# Minibinder variants against pyrimidine/purine nucleoside phosphorylase

The target is pyrimidine/purine nucleoside phosphorylase from Aliivibrio salmonicida.

Target sequence: MLTVNSYFDESVKSIGFEQNKNAISVGVMLPGSYTFGTNAAEKMTVVTGSLTIKRSSDADWVTFSSGEFFSVEGSSSFDVNVEIETAYLCEYL

Starting binder: DLIVKKLRRMMEELVEDAKNGKMTLKEFFKAANAIIEEAPDNLEDLKEIMRELKKEDPKNKYVENFARMVMQ

This is the structural model for those sequences.
């Protein structure tokens, strides 16, 4: 089943699905600043564009570009700055 | 269902308290996670409650974040 999600006044949209019982979403973020809370740990892969993020454990902002990935702990949060339209893959762990 | 009504009330109160400035965003995430962790067998109920709350207040950032945390 596909689940369509929209956040932050249409600035972030994703499609959620399961693959071999793994929860996955694919989405796009428009330029802006966002804060996301996590329940499950997440692996985020940038498909095209870039995400500049700061996790609770990060000392400073870190930028990830196309093909790169990062992880966020469960029961945590991360801030995101987006300068250009960015597509991403989110895998829930 | 009595459990579902309790969960909805807890979620509504948390969102309302956060909206009224009674906690920081990080405190909100911690409380939201506590609710999810206390109801491991009710994840589908939490998802439905969040769909209803989002309809009632569609631009509420606390509702949006809570919904994302539940609708993995």
């Amino acid at each position: 089943m596909l689940t369509v999600n929209s956040y932050f006044d249409e600035s972030v949209k994703s499609i959620g699905f399961e693959q071999n019982k793994n929860a996955i979403s694919v989405g796009v973020m428009l330029p802006g600043s966002y804060t996301f809370g996590t329940n499950a740990a997440e692996k985020m892969t940038v498909v095209t564009g870039s995400l500049t993020i700061k996790r609770s454990s990060d000392a400073d902002w870190v930028t990830f570009s196309s093909g790169e990935f990062f992880s966020v702990e469960g029961s945590s949060s991360f801030d995101v700055n987006v300068e250009i339209e960015t597509a991403y893959l989110c895998e829930y762990l | 269902d009595l459990i579902v009504k309790k969960l909805r009330r807890m979620m509504e109160e948390l969102v309302e308290d956060a909206k009224n400035g009674k906690m920081t965003l990080k405190e909100f995430f911690k409380a939201a996670n506590a609710i999810i962790e206390e109801a491991p067998d009710n994840l589908e109920d939490l998802k439905e409650i969040m769909r209803e709350l989002k309809k009632e207040d569609p631009k509420n950032k606390y509702v949006e974040n809570f919904a994302r945390m539940v609708m993995q």

All structures and effects on binding are computed from a model of the interface, not measured.

## Round 1: M69->S

Binder M69, in helix 4, rests against target G37 and T38. Compared with the starting design, M69->S gives far looser predicted binding. The variant cannot be placed reliably on the target, probably because serine is too short and polar to replace methionine's packing. The starting design remains the incumbent, the best so far.

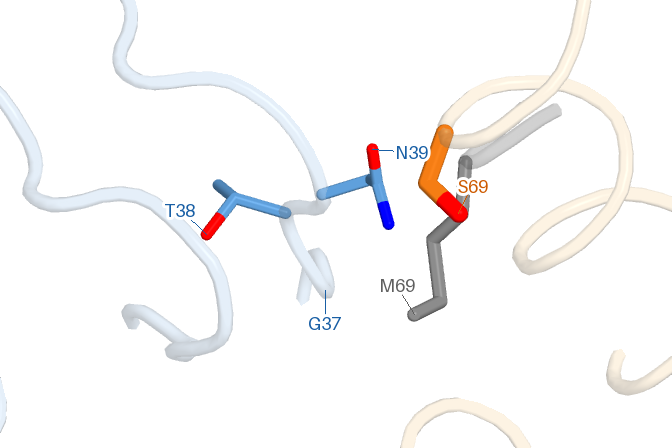
M69->S near target G37, T38 and N39, with the old side chain gray, the new one orange and target residues blue. Dashes in these pictures mark polar contacts in a single prediction; the discussion ignores those that don't recur across predictions.

## Round 2: F29->L, Q72->F

Binder F29, in helix 2, covers target T35, F36, G37 and S77. The binder's terminal Q72 hydrogen-bonds to target N39 and touches A40 and Y92. The computed binding call for the pair is a loss. L29 reaches only target G37, while F72 meets target A23 and Y92 without the hydrogen bond. Either change could be responsible.

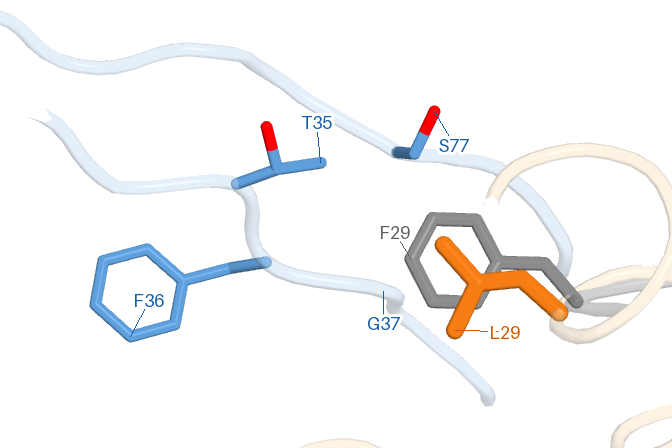
F29->L beside target T35, F36, G37 and S77.

## Round 3: A31->G

Binder A31, in helix 2, has no lasting target contact. With A31->G, the modelled binder may well bind more avidly, and it becomes the incumbent. Glycine also stays off the target. Binder M71 gains target N5 and binder Q72 leaves target Y92, but these shifts offer no clear explanation.

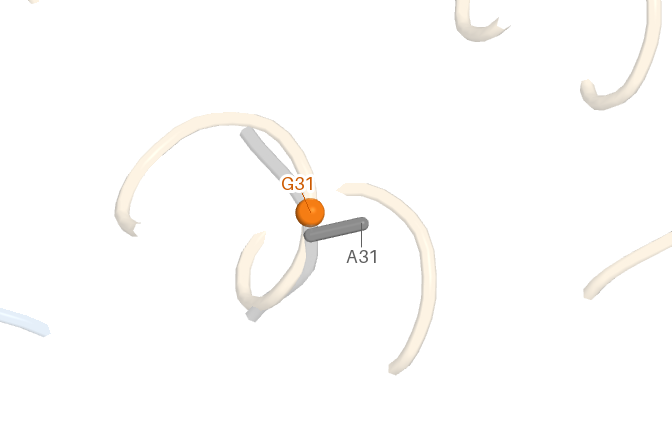
A31->G, with no target residue close enough to draw.

## Round 4: E64->M

Binder E64, in helix 4, lies against target Y7 and hydrogen-bonds to the target's F8 backbone. Given E64->M, the variant is expected to fall far short of the incumbent in binding. Methionine touches both residues but loses the hydrogen bond, suggesting that this backbone needs a polar partner. Binder Q72 also loses its bonds to target N39 and A40.

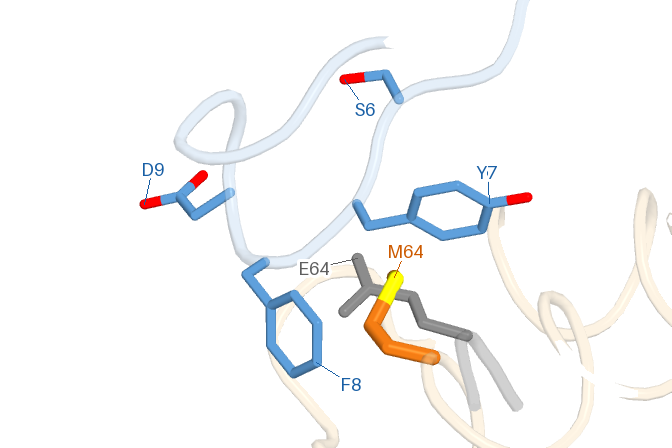
E64->M beside target S6, Y7, F8 and D9.

## Round 5: M23->I, F29->I, K54->Q, E64->Q

Binder M23 sits in a loop off the interface, and K54, in helix 3, bonds to the target's S6 backbone. Binder F29 and E64 touch the target as before. Introduced into the incumbent, these substitutions produce a predicted loss in binding.

Both glutamines keep the backbone bonds. Binder I29 shifts from target T35 and F36 toward S75 and S76, and binder L25 also leaves T35. Uncovering that strand may be the cost, though no substitution is isolated.

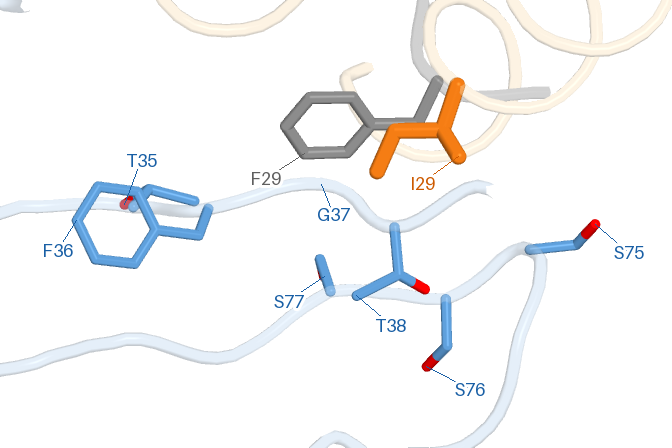
F29->I between target T35 to T38 and S75 to S77.

## Round 6: F29->N, N33->L, N65->T, Q72->M

Binder F29 covers target T35 to G37, where binder N65 bonds to the backbone. Binder N33 and Q72 bond to target N39 and its neighbours' backbone. Engineered into the incumbent, the set greatly loosens predicted binding. No dependable bound arrangement emerges, plausibly because aromatic packing and several polar anchors go at once.

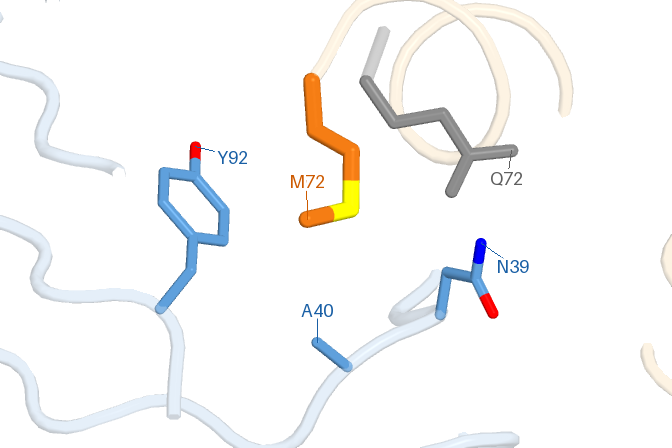
Q72->M near target N39, A40 and Y92, with the old binder laid onto the new pose.

## Round 7: F29->I, K54->Q, N65->I, M71->L

Binder F29 and N65 share the target's T35 to G37 stretch, K54 bonds to target S6, and M71 touches target N5 and Y92. Compared with the incumbent, the combination gives tighter predicted binding and is carried forward.

I29 settles on target S75 to S77, I65 covers target T35, and Q54 keeps its bond. L71 contacts target N5 and Y7, bonding to N5 through its own backbone. Since round 5 shares F29->I and K54->Q, context seems to matter: I65 may fill the space that I29 vacates.

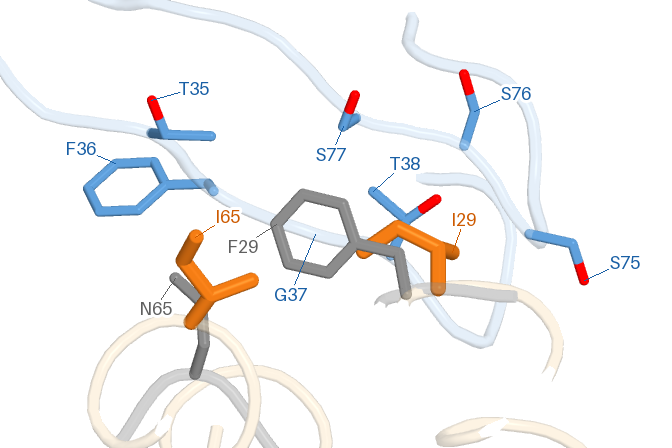
F29->I and N65->I with target T35 to T38 and S75 to S77.

## Round 8: E64->Q

Binder E64 now touches target Y7 and F8 and still bonds to the F8 backbone. The computed binding call for E64->Q is essentially no change, so the incumbent stays. Glutamine keeps these contacts, suggesting, alongside round 4, that hydrogen bonding matters more here than charge.

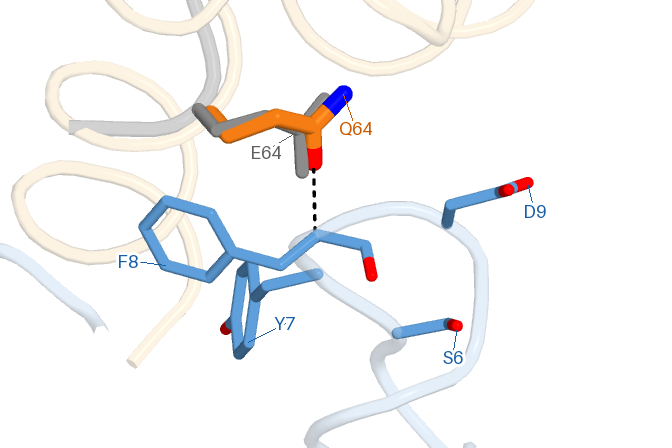
E64->Q beside target S6 to D9.

## Round 9: V15->F, P40->R, E64->Q, L71->F

Binder V15 and P40 lie off the interface, E64 holds target Y7 and F8, and L71 meets target N5 and Y7. With these substitutions, the modelled binder may well bind less avidly. F71 still packs but loses its backbone bond to target N5, and binder Q54 releases target S6. The ring may be too bulky, although the distant substitutions could contribute.

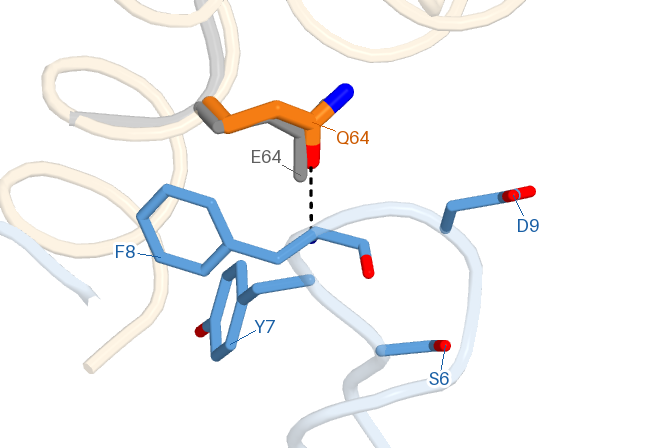
E64->Q near target Y7 and F8.

## Round 10: M11->A, E37->D

Binder M11, in helix 1, is off the interface, and E37, in helix 2, only grazes target N39. Given both substitutions, the variant is expected to slightly surpass the incumbent in binding, and replaces it. A11 stays off the target, D37 hydrogen-bonds to target N39, and binder I36 regains contact there. The shorter acid may fit better, but it is not tested alone.

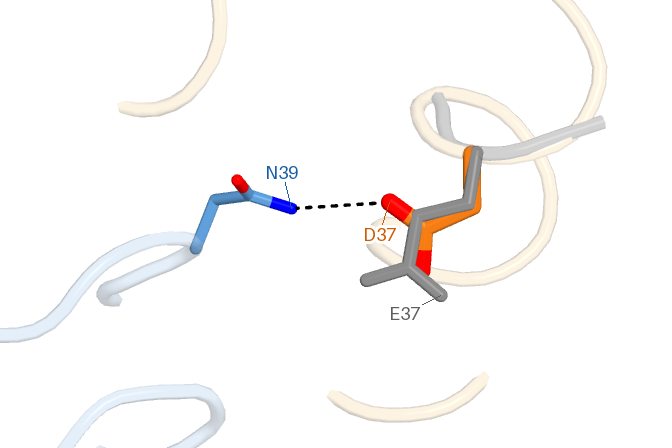
E37->D beside target N39.

## Round 11: M23->I

Binder loop residue M23 has no persistent target partner. Introduced into the incumbent, M23->I produces no net change in predicted binding and is not kept. Isoleucine has no partner either, which probably explains the tolerance.

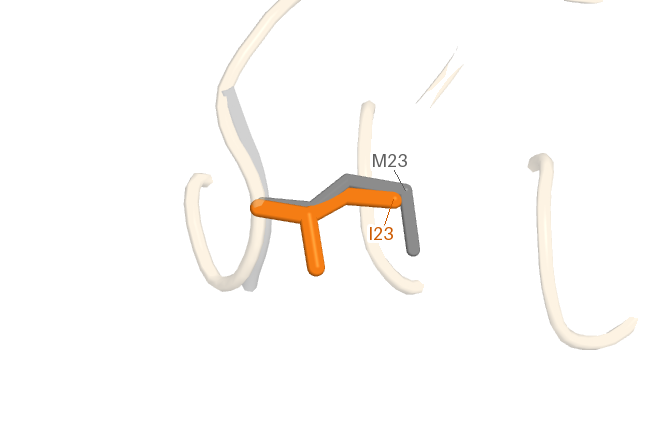
M23->I, with no target residue in drawing range.

## Round 12: R68->Q, L71->V

Binder R68, in helix 4, lies across target Y7 and F36, bonds to the G37 backbone and forms a salt bridge with E42. Binder L71 touches target N5 and Y7. Engineered into the incumbent, the pair loosens predicted binding. Neutral Q68 keeps everything but the salt bridge, while V71 retains only packing against target N5. Lost charge pairing, shorter reach or both may be responsible.

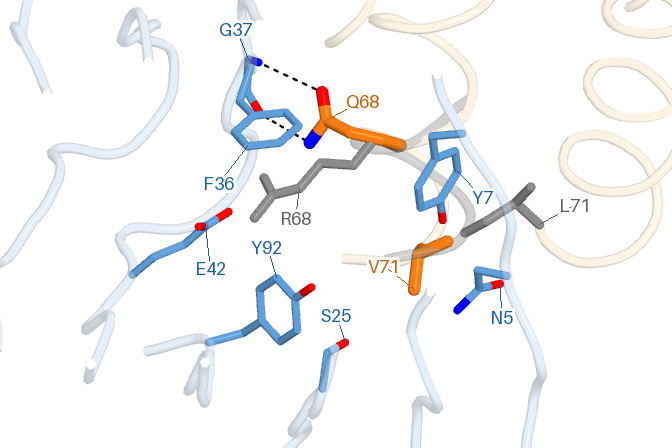
R68->Q and L71->V with target N5, Y7, F36, G37 and E42.

## Round 13: N33->S, I36->D, R68->F, L71->V

Binder N33 bonds to target T38, N39 and S75, and I36 touches target N39. Binder R68 and L71 have the contacts just described. Compared with the incumbent, this set gives much looser predicted binding.

F68 still packs but loses the links to target G37 and E42, and S33 loses the target's T38 backbone. D36 bonds to target N39, and the V71 backbone to target N5 and Y7, apparently without making up for those losses.

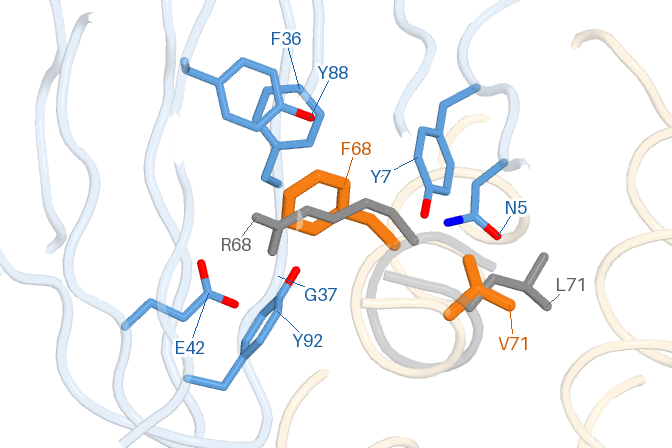
R68->F and L71->V among target N5, Y7, F36, G37 and E42.

## Round 14: K5->E, P40->R, K59->N, E64->Q

Binder K5, P40 and K59 have no stable target contacts, while E64 holds target Y7 and F8. The computed binding call is about level, and the incumbent stays. Q64 keeps the bond to target F8 and the others remain unengaged, so the charge changes seem to matter little.

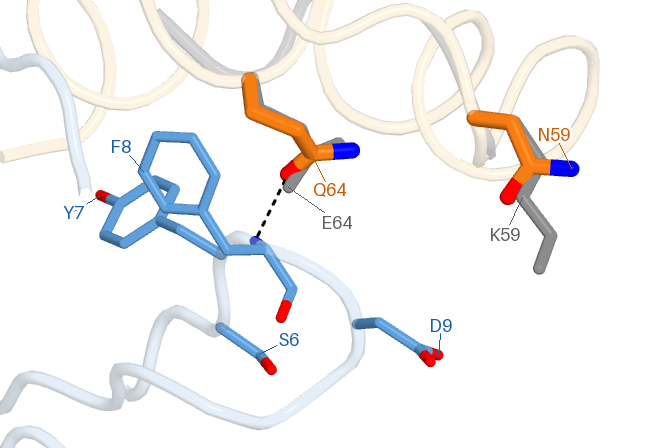
E64->Q and K59->N near target S6 to D9.

## Round 15: I29->F, I65->N, L71->F, Q72->R

Binder I29 covers target S75 to S77, I65 target F8 and T35, and L71 target N5 and Y7. The binder's Q72 backbone bonds to target Y7, S14 and Y92. With these substitutions, the modelled binder may well bind less avidly.

F29 and N65 recover their original contacts and R72 bonds to target N39, but binder positions 71 and 72 lose their backbone bonds. The loss at F71 echoes round 9, though its share is uncertain.

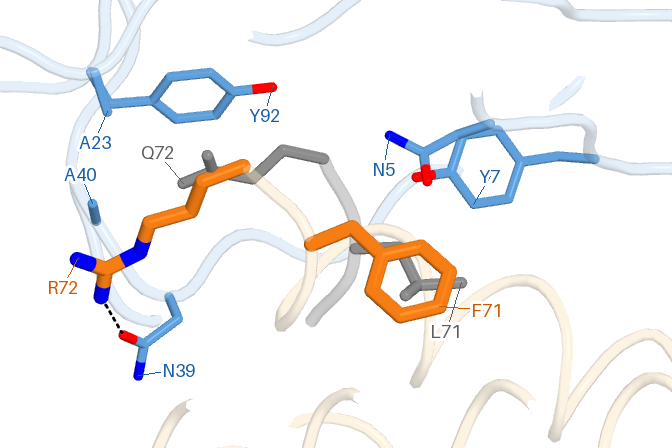
Q72->R and L71->F with target N5, Y7, N39 and Y92.

## Round 16: K5->E

Binder K5, in helix 1, is outside the interface. Given K5->E, the variant is expected to roughly equal the incumbent in binding, and is not kept. E5 also stays clear, and a salt bridge from binder K59 to target D9 brings no evident benefit.

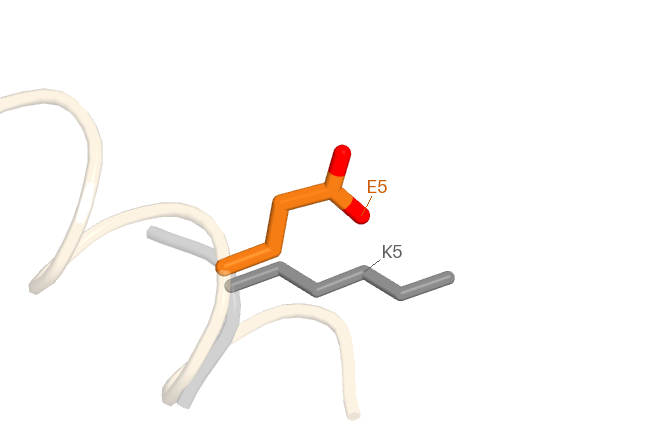
K5->E, with no target residue near enough to show.

## Round 17: L7->F, E64->Q

Binder L7, in helix 1, has no regular target contact, while E64 engages target Y7 and F8. Introduced together, the substitutions produce no net change in predicted binding, and the incumbent stands. Binder F7 stays off the target and Q64 preserves glutamate's contacts, the likely reason for the tie.

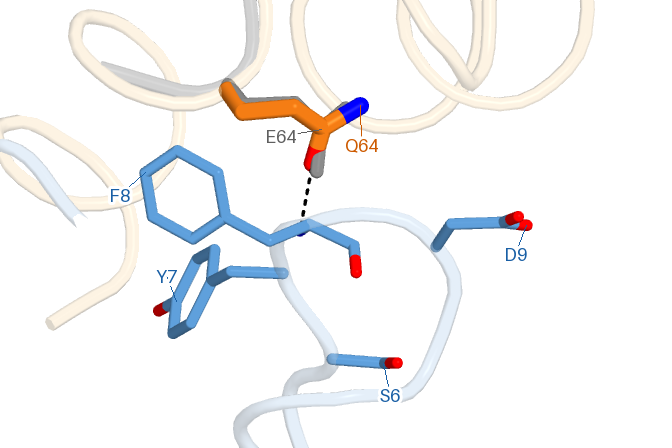
E64->Q alongside target S6 to D9.

## Round 18: K61->A

Binder K61, in helix 4, only brushes target F8. Engineered into the incumbent, K61->A loosens predicted binding. Alanine brushes the same residue. Binder L71 loses packing against target N5, but that happens harmlessly in rounds 11 and 16, so the contacts do not explain this result.

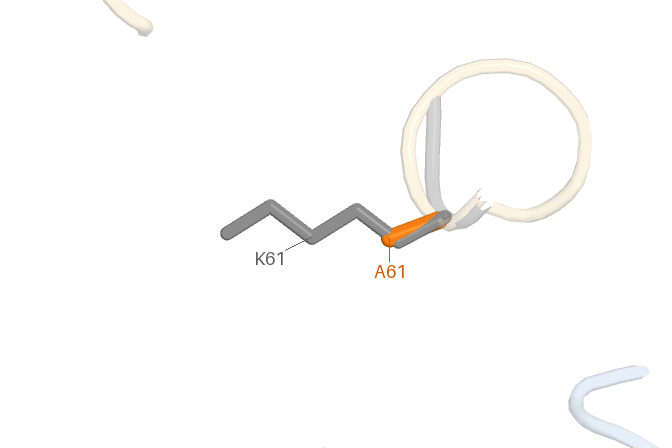
K61->A, with no target residue close enough to draw.

## Round 19: I29->S, E64->V, R68->N, Q72->L

Binder I29 covers target S75 to S77, E64 bonds to target F8, R68 pairs with target E42, and Q72 rests on target Y92. Compared with the incumbent, the set gives far looser predicted binding. The variant has no reliable placement, probably because several anchors disappear together.

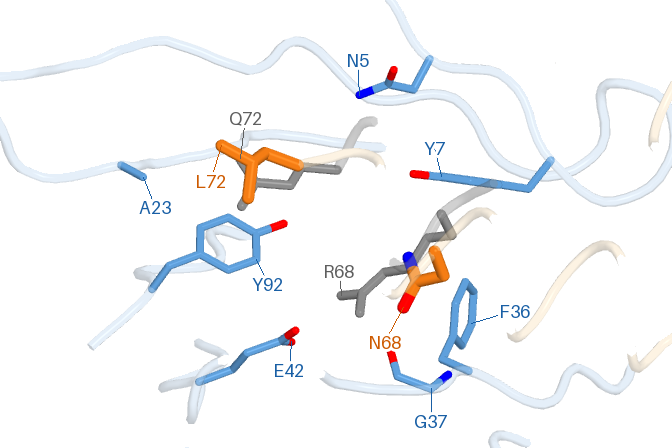
Q72->L and R68->N with target Y7, F36, E42 and Y92.

## The final design and what the target favors

The best design, from round 10, carries M11->A, F29->I, A31->G, E37->D, K54->Q, N65->I and M71->L. Its interface is confidently modelled, and its predicted binding is far better than the starting design's.

Final binder: DLIVKKLRRMAEELVEDAKNGKMTLKEFIKGANAIIDEAPDNLEDLKEIMRELQKEDPKNKYVEIFARMVLQ

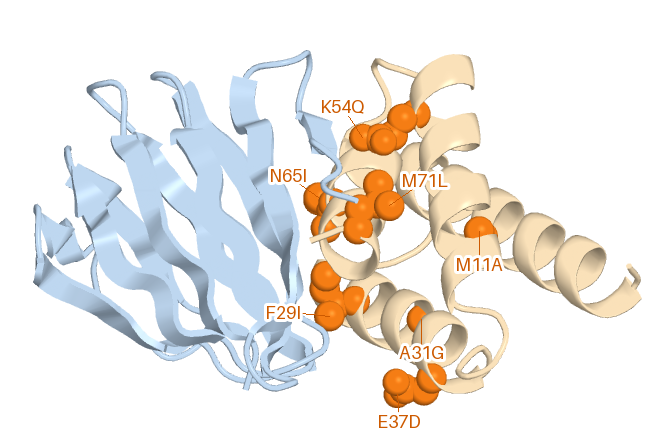
The final complex, with the target pale blue, the binder pale orange and side chains that differ from the start as orange spheres.

The predictions favor a binder whose helix 4 combines packing with bonds to the target's backbone. That means glutamate or glutamine at 64 for target F8, arginine at 68 for target Y7, F36, G37 and E42, and methionine at 69 over target G37. Aliphatic I29, I65 and L71 are favored as a group, together with Q54 at target S6. In binder helix 2, N33, I36 and D37 surround target N39 with hydrogen bonds and packing. Binder G31 and K61 are preferred for unclear reasons.

The predictions argue against serine at binder position 69, methionine at 64, and replacing several anchors at once. Phenylalanine or valine at 71 and loss of the charge at 68 also look unfavorable, although they are tested only in combinations.